Target, the sporulation inhibitor of replication protein SirA from Pontibacillus: MREYTIYWVKDEFSYHYFHKTSVLFQFLQEWKHNQGSSVYQLQFNEVIKPLPLDLLIQHIATKLRKPVELSFEENEASFYIQHQGKSVRLTQKNDREVCFYAESLHQAEEVLFDTLRAIHPSFFIIDTTYSHYGWVAPIKKEAIL

Starting design, a 63-residue minibinder: MEFENIEVTLIKDDGKKFTFRVRVEDNEKAFEKLFKFLKKLVKNKKIYKIKSKKLKKVIKKLQ

Predicted starting complex, target first:
């Protein structure tokens, strides 16, 4: 099982941090570990834009040509979509953090990464299972994931 | 604990429809929270169709 966290970085900051992925990663980790701090929250809101969950789900459901199921339990919404006999799952922790769960890297590449590239180049992804991170799309000559 | 399956259709600003099924606990508090989530999910606040009498009653009480 692989877990990915998706952030939509504002354009001005994506250009600034393009070659500074470790700095952006540390910034996001500091924010995550200080969620009670208004200062960290203001900084996070300055860098990361809201990610409309319905936008992402619609693109994935259209690509897979599969129905979407929502499980709403314990105040948490989980969206499920079938892919090749297995399911992918999406949740949203807040308006700026989307989590994607897949069984393999190949599934994440086909479903999540391709979808994000079609939407915009400035998505930053953290693979929390293996502590990998990077931009979903190349902005210049540098390769990604 | 009992669950209800509800079909929801949303209409976006461009007129396109998005239909999905919802599995939710069959109680009024869960329906209220679901409605608030659906409103947040669709920022234009257009919920086209809900196939649940129980959820429709909860929505009327909140309005």
């Amino acid at each position: 099982m692989r877990e990915y966290t998706i952030y939509w970085v504002k354009d001005e900051f994506s250009y600034h941090y393009f070659h500074k992925t470790s700095v952006l990663f540390q910034f996001l980790q500091e924010w995550k570990h200080n969620q009670g701090s208004s200062v960290y929250q203001l900084q996070f809101n300055e860098v990361i834009k809201p990610l409309p969950l319905d936008l992402l789900i619609q693109h994935i459901a259209t690509k897979l040509r599969k129905p979407v199921e929502l499980s709403f339990e314990e105040n948490e919404a989980s969206f499920y979509i079938q892919h090749q006999g297995k399911s992918v799952r999406l949740t949203q922790k807040n308006d700026r953090e989307v989590c994607f769960y897949a069984e393999s890297l190949h599934q994440a590449e086909e479903v999540l990464f391709d979808t994000l590239r079609a939407i915009h180049p400035s998505f930053f992804i953290i693979d929390t299972t293996y502590s990998h991170y990077g931009w979903v799309a190349p902005i210049k000559k540098e390769a990604i994931l | 604990m009992e669950f209800e399956n509800i079909e929801v259709t949303l209409i976006k600003d461009d007129g396109k429809k998005f239909t999905f099924r919802v599995r939710v606990e069959d109680n009024e508090k869960a329906f209220e929270k679901l409605f608030k989530f659906l409103k947040k999910l669709v920022k234009n606040k257009k919920i086209y169709k809900i196939k649940s009498k129980k959820l429709k009653k909860v929505i009327k009480k909140l309005q």

The site combined a target helix bearing L53, D54, I57 and Q58 with strand residues V68 to E73, A77, F79 and Q92, and loop residue N75. In the starting design, the binder's second strand paired with target V68, L70 and F72 through backbone hydrogen bonds at R21 and R23. Its first helix laid K33, L34 and F37 against target F72, and L41 against target D54. Nothing was measured: all structures and binding effects were computed.

With K12R, K33Y and L41Y in round 1, the complex was predicted to be far more loosely bound. Binder K12 had hydrogen-bonded to target Q58, K33 to target N75, and L41 had touched target D54. The variant had no reliable placement on the target. Two bulky rings may have crowded the helix face, but no single mutation could be blamed, and the starting design remained the running best.

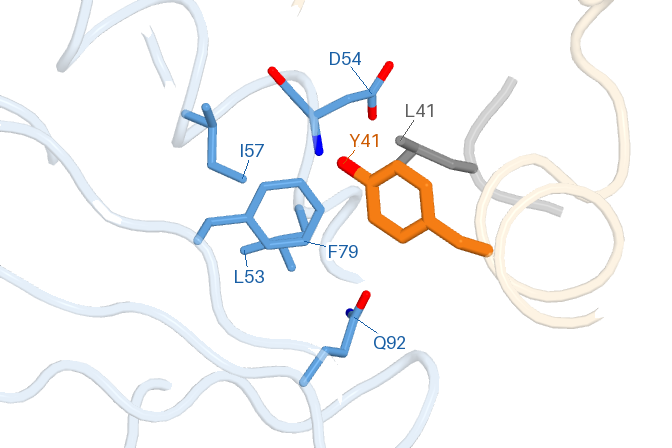
L41Y near target D54, F79 and Q92, with the old side chain gray, the new one orange and target residues blue. Throughout, dashed lines are the polar contacts of just the one model drawn; the description keeps to bonds found in a majority of the models.

Round 2 combined L41Q, V42F and K49E, and predicted binding went up. Where leucine had rested on target D54, the amide of Q41 hydrogen-bonded to target Q92. In the following loop, V42 had made no lasting contact, whereas F42 reached target D54 and F79. Position 49 stayed clear of the target. A polar partner for Q92 and a ring against F79 plausibly outweighed losses elsewhere, including the hydrogen bond from binder K33. All three mutations entered the running best.

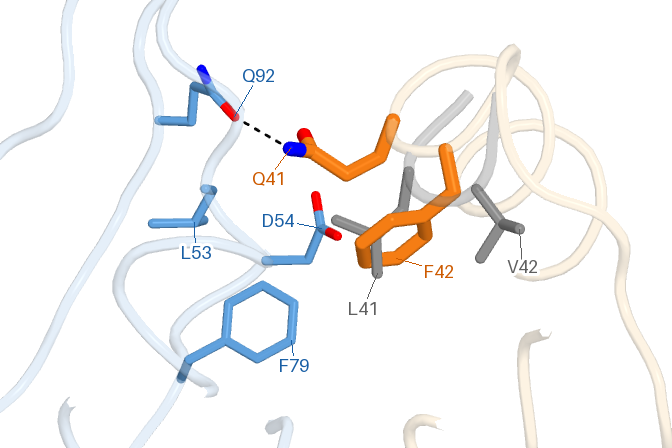
L41Q and V42F with target L53, D54, F79 and Q92.

In round 3, F18Y and F42H were computed to be strongly destabilizing for binding. Binder F18 had lain against target D54, I57 and Q58, and F42 against D54 and F79. Both replacements were more polar, and polar groups are costly to bury without partners, which may explain why no credible pose emerged. Neither was kept.

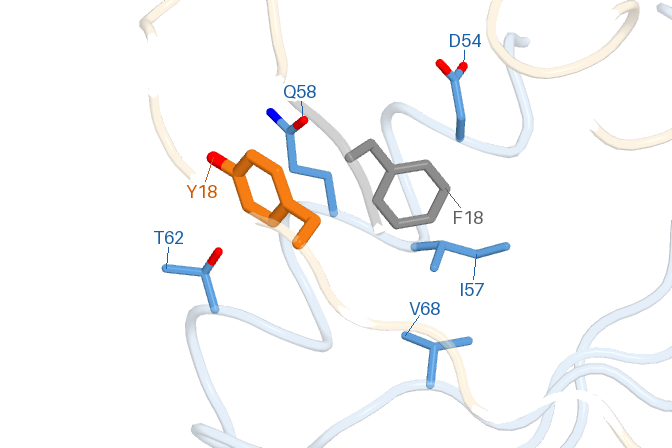
F18Y among target D54, I57, Q58 and V68.

The predicted effect of F42W in round 4 was negative. Tryptophan still met target D54 and F79, but binder F18 lost D54 and R21 lost target E69, while new contacts formed with target V68 and F72. The larger ring perhaps fitted only by displacing its neighbors. F42 was retained.

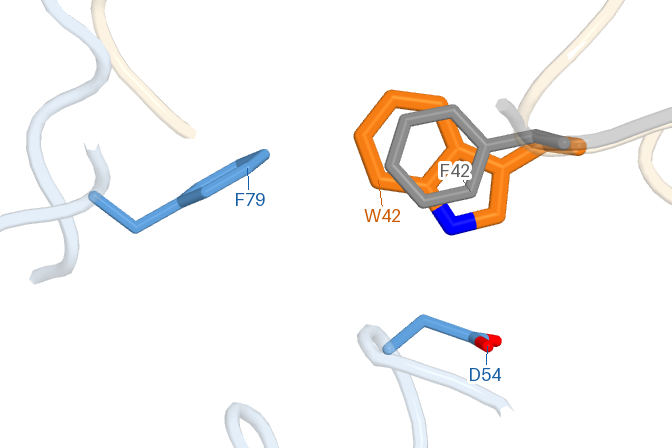
F42W against target D54 and F79.

In round 5, R23E reduced modelled binding. R23 had formed backbone hydrogen bonds with target L70 and F72, whereas E23 only grazed L70, and binder L34 also lost target F72. Glutamate has the same backbone groups, so the likely cause was indirect: its charge may have been repelled by a target strand carrying E69 and E73. The mutation was dropped.

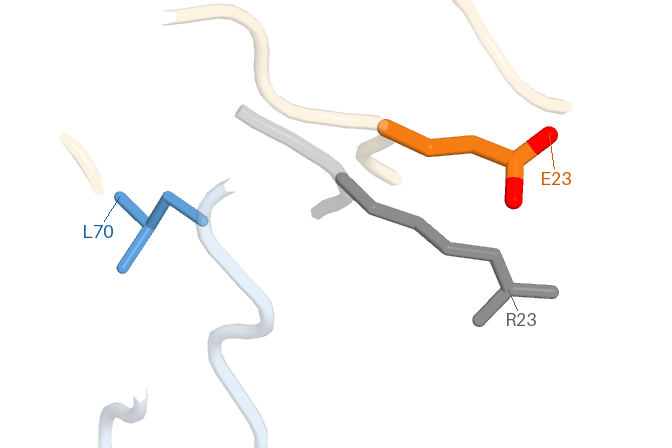
R23E beside target L70.

Q41D, in round 6, greatly weakened predicted binding. Glutamine had reached target Q92, but the aspartate variant found no dependable pose. Aspartate is shorter, cannot donate a side-chain hydrogen bond, and probably brought negative charge close to target D54. Q41 stayed.

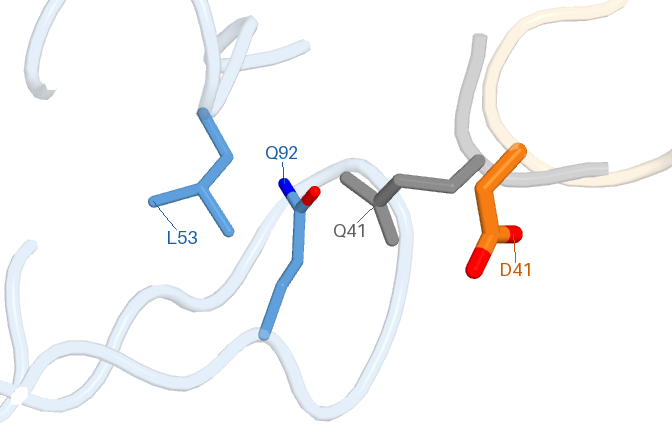
Q41D near target L53 and Q92.

With Q41L and F42V in round 7, the modelled complex seemed more loosely bound. These reversions left L41 merely brushing target D54 and Q58, and V42 without stable contact. The binder shifted, gaining contacts with target F72 while F18 left target D54 and I57. Because E49 was still present, the result supported Q41 and F42, as a pair, as the source of the gain in round 2. Both were retained.

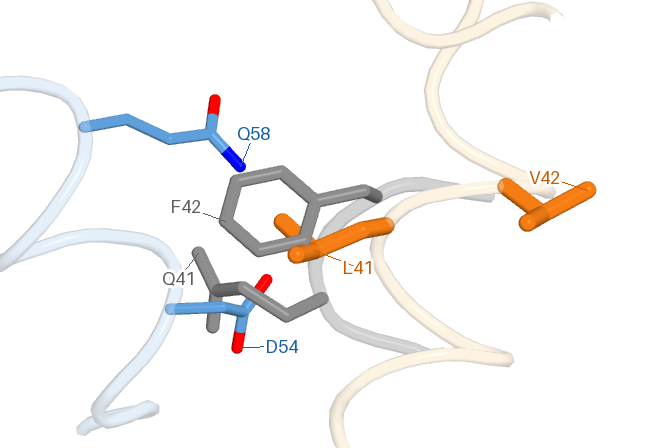
Q41L and F42V near target D54 and Q58, with the old binder laid onto the new pose.

Round 8 introduced E25S, and predicted binding stayed about the same. Glutamate and serine alike made only glancing contact with target F72, suggesting that this position on the binder's second strand contributed little. The running best was unchanged.

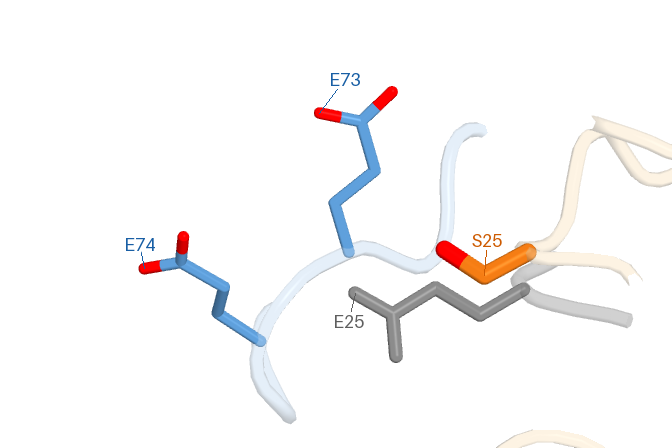
E25S near target E73 and E74.

In round 9, V22L, E25Y and K33M were computed to be severely destabilizing for binding. Binder V22 had sat on target L70, E25 had skimmed F72, and K33 had lain against F72 and N75. No trustworthy pose remained. Leucine may have crowded the paired strands, but the three effects could not be separated, and all were discarded.

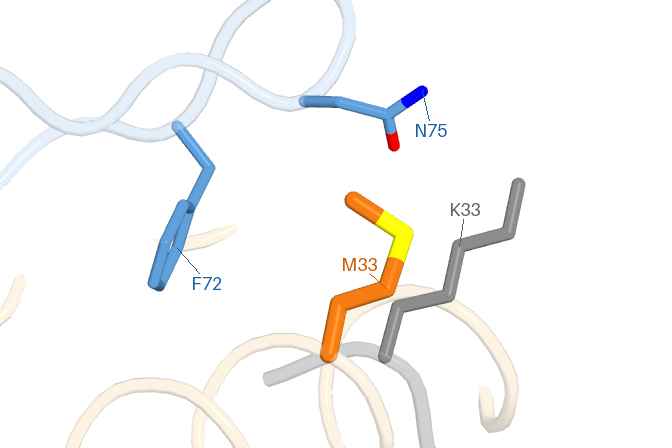
K33M beside target F72 and N75.

The predicted effect of R23H in round 10 was positive. Histidine preserved the backbone hydrogen bonds to target L70 and F72, and binder F18 gained contact with target V68. The contacts did not clearly explain the improvement. Together with R23E, it suggested that a compact, largely neutral side chain suited this position better than a long cation or an acid. H23 joined the running best.

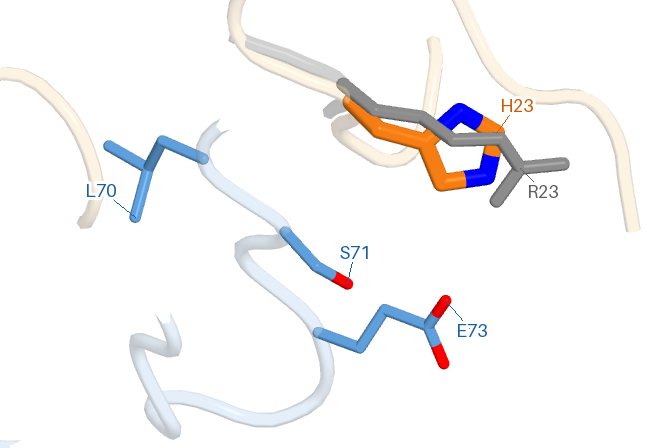
R23H alongside target L70, S71 and E73.

In round 11, R21H, F37Y and K45A reduced predicted binding. H21 kept the backbone pairing with target V68 and L70 but lacked arginine's contact with E69. Y37 touched target F72 and A77 as phenylalanine had, and A45 lost lysine's faint contact with target D54. Removing positive side chains beside two target acids was a plausible cause, though the added hydroxyl could also have mattered. None was carried forward.

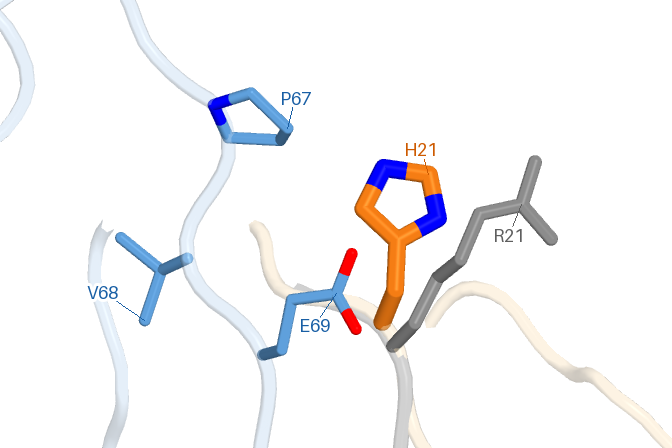
R21H opposite target P67, V68 and E69.

K16E and L55F, in round 12, strengthened modelled binding. K16 had made no persistent contact, whereas the carboxylate of E16 accepted a hydrogen bond from target Q58. Binder position 55, in the second helix, had no steady contact before or after. The new bond was the more evident explanation, although this round could not divide the credit. Both mutations passed into the running best.

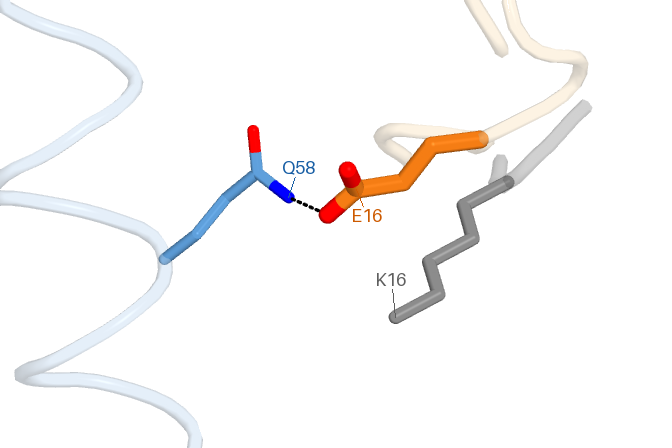
K16E beside target Q58.

With F42A in round 13, the complex was predicted to be much more loosely bound, and no reliable pose was found. A methyl group could hardly replace the ring that had covered target D54 and F79. Since valine fell short in round 7 and tryptophan in round 4, phenylalanine appeared to offer the best fit among the residues tried, and it was kept.

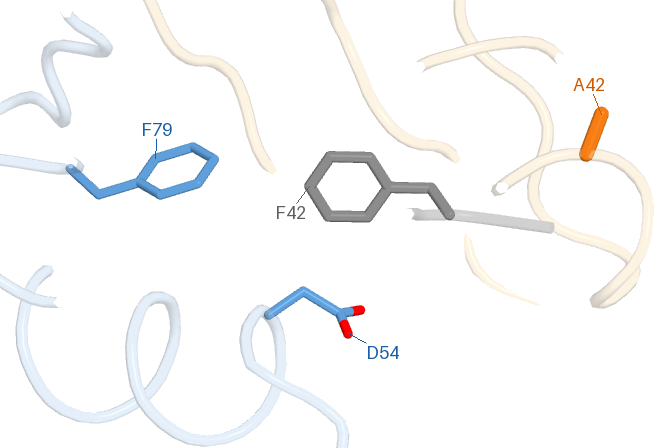
F42A near target D54 and F79, with the variant laid onto the earlier design's pose.

Round 14 introduced E16S, and predicted binding went down. Serine, probably too short, lost the hydrogen bond to target Q58. Binder F18 also lost target V68, and K45 lost target D54. With F55 unchanged, this showed that glutamate contributed in its own right in the model. E16 stayed.

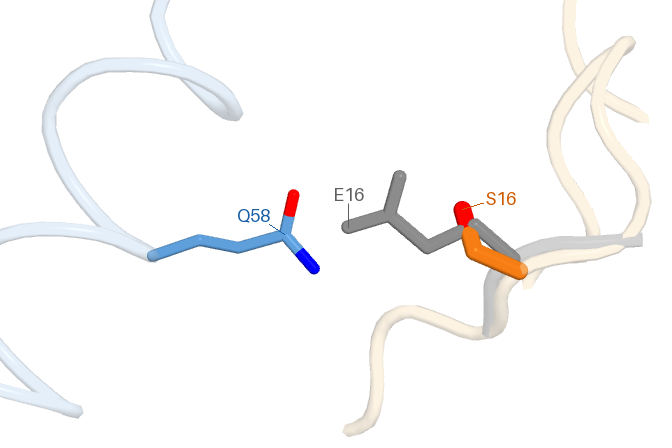
E16S beside target Q58.

In round 15, R21F was computed to be strongly destabilizing for binding. The backbone pairing with target V68 and L70 survived, but the side chain exchanged target E69 for P67. Binder E16 lost its bond to target Q58, and K45 lost target D54. As with histidine in round 11, a ring seemed a poor substitute for a long, positive side chain beside E69. R21 was retained.

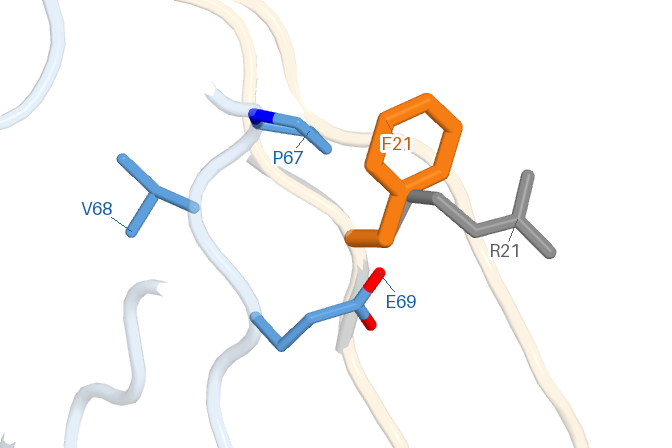
R21F opposite target P67, V68 and E69.

The predicted effect of F18A and K33R in round 16 was sharply negative. F18 had spanned target D54, I57, Q58 and V68, whereas alanine only brushed Q58, A61 and T62, and binder E16 lost its bond to Q58. R33 kept lysine's contacts with target F72 and N75 and added a hydrogen bond to N75. Loss of the ring was therefore the likelier cause, though it was not isolated. Neither mutation was kept.

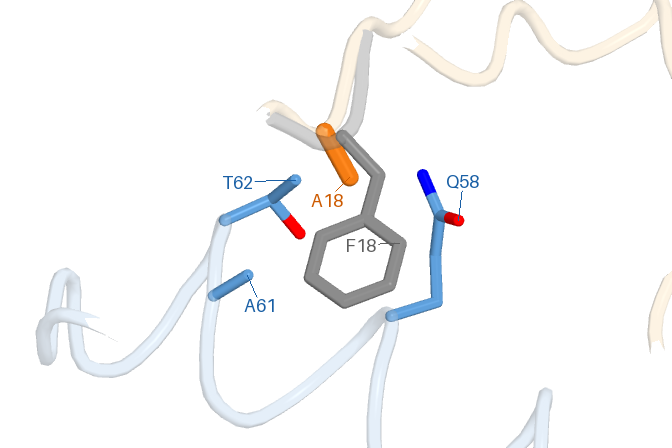
F18A near target Q58, A61 and T62, with the old binder laid onto the new pose.

The best design overall was that of round 12, carrying K16E, R23H, L41Q, V42F, K49E and L55F. It was predicted to bind far better than the starting design, with a confidently modelled interface.

Final design: MEFENIEVTLIKDDGEKFTFRVHVEDNEKAFEKLFKFLKKQFKNKKIYEIKSKKFKKVIKKLQ

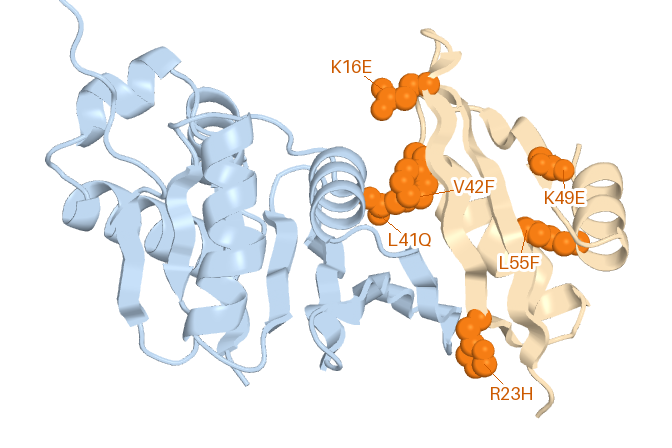
The whole final complex, with the target pale blue, the binder pale orange and side chains that differ from the start as orange spheres.

The predictions favored a binder that paired its backbone with target V68, L70 and F72 through positions 21 and 23, with arginine at 21 beside target E69 and histidine at 23. Around this pairing they favored nonpolar packing: binder F18 against target I57 and V68, F20 and V22 on L70, L34 and F37 on F72, and F42 against D54 and F79. Polar side chains with enough reach completed the interface, binder E16 meeting target Q58, Q41 meeting Q92, and K45 forming a salt bridge with D54.

The predictions disfavored glutamate at binder position 23, aspartate at 41, phenylalanine at 21, serine at 16, and either shrinking or enlarging F42. Replacing F18 also fared badly, although it was only tried alongside other mutations.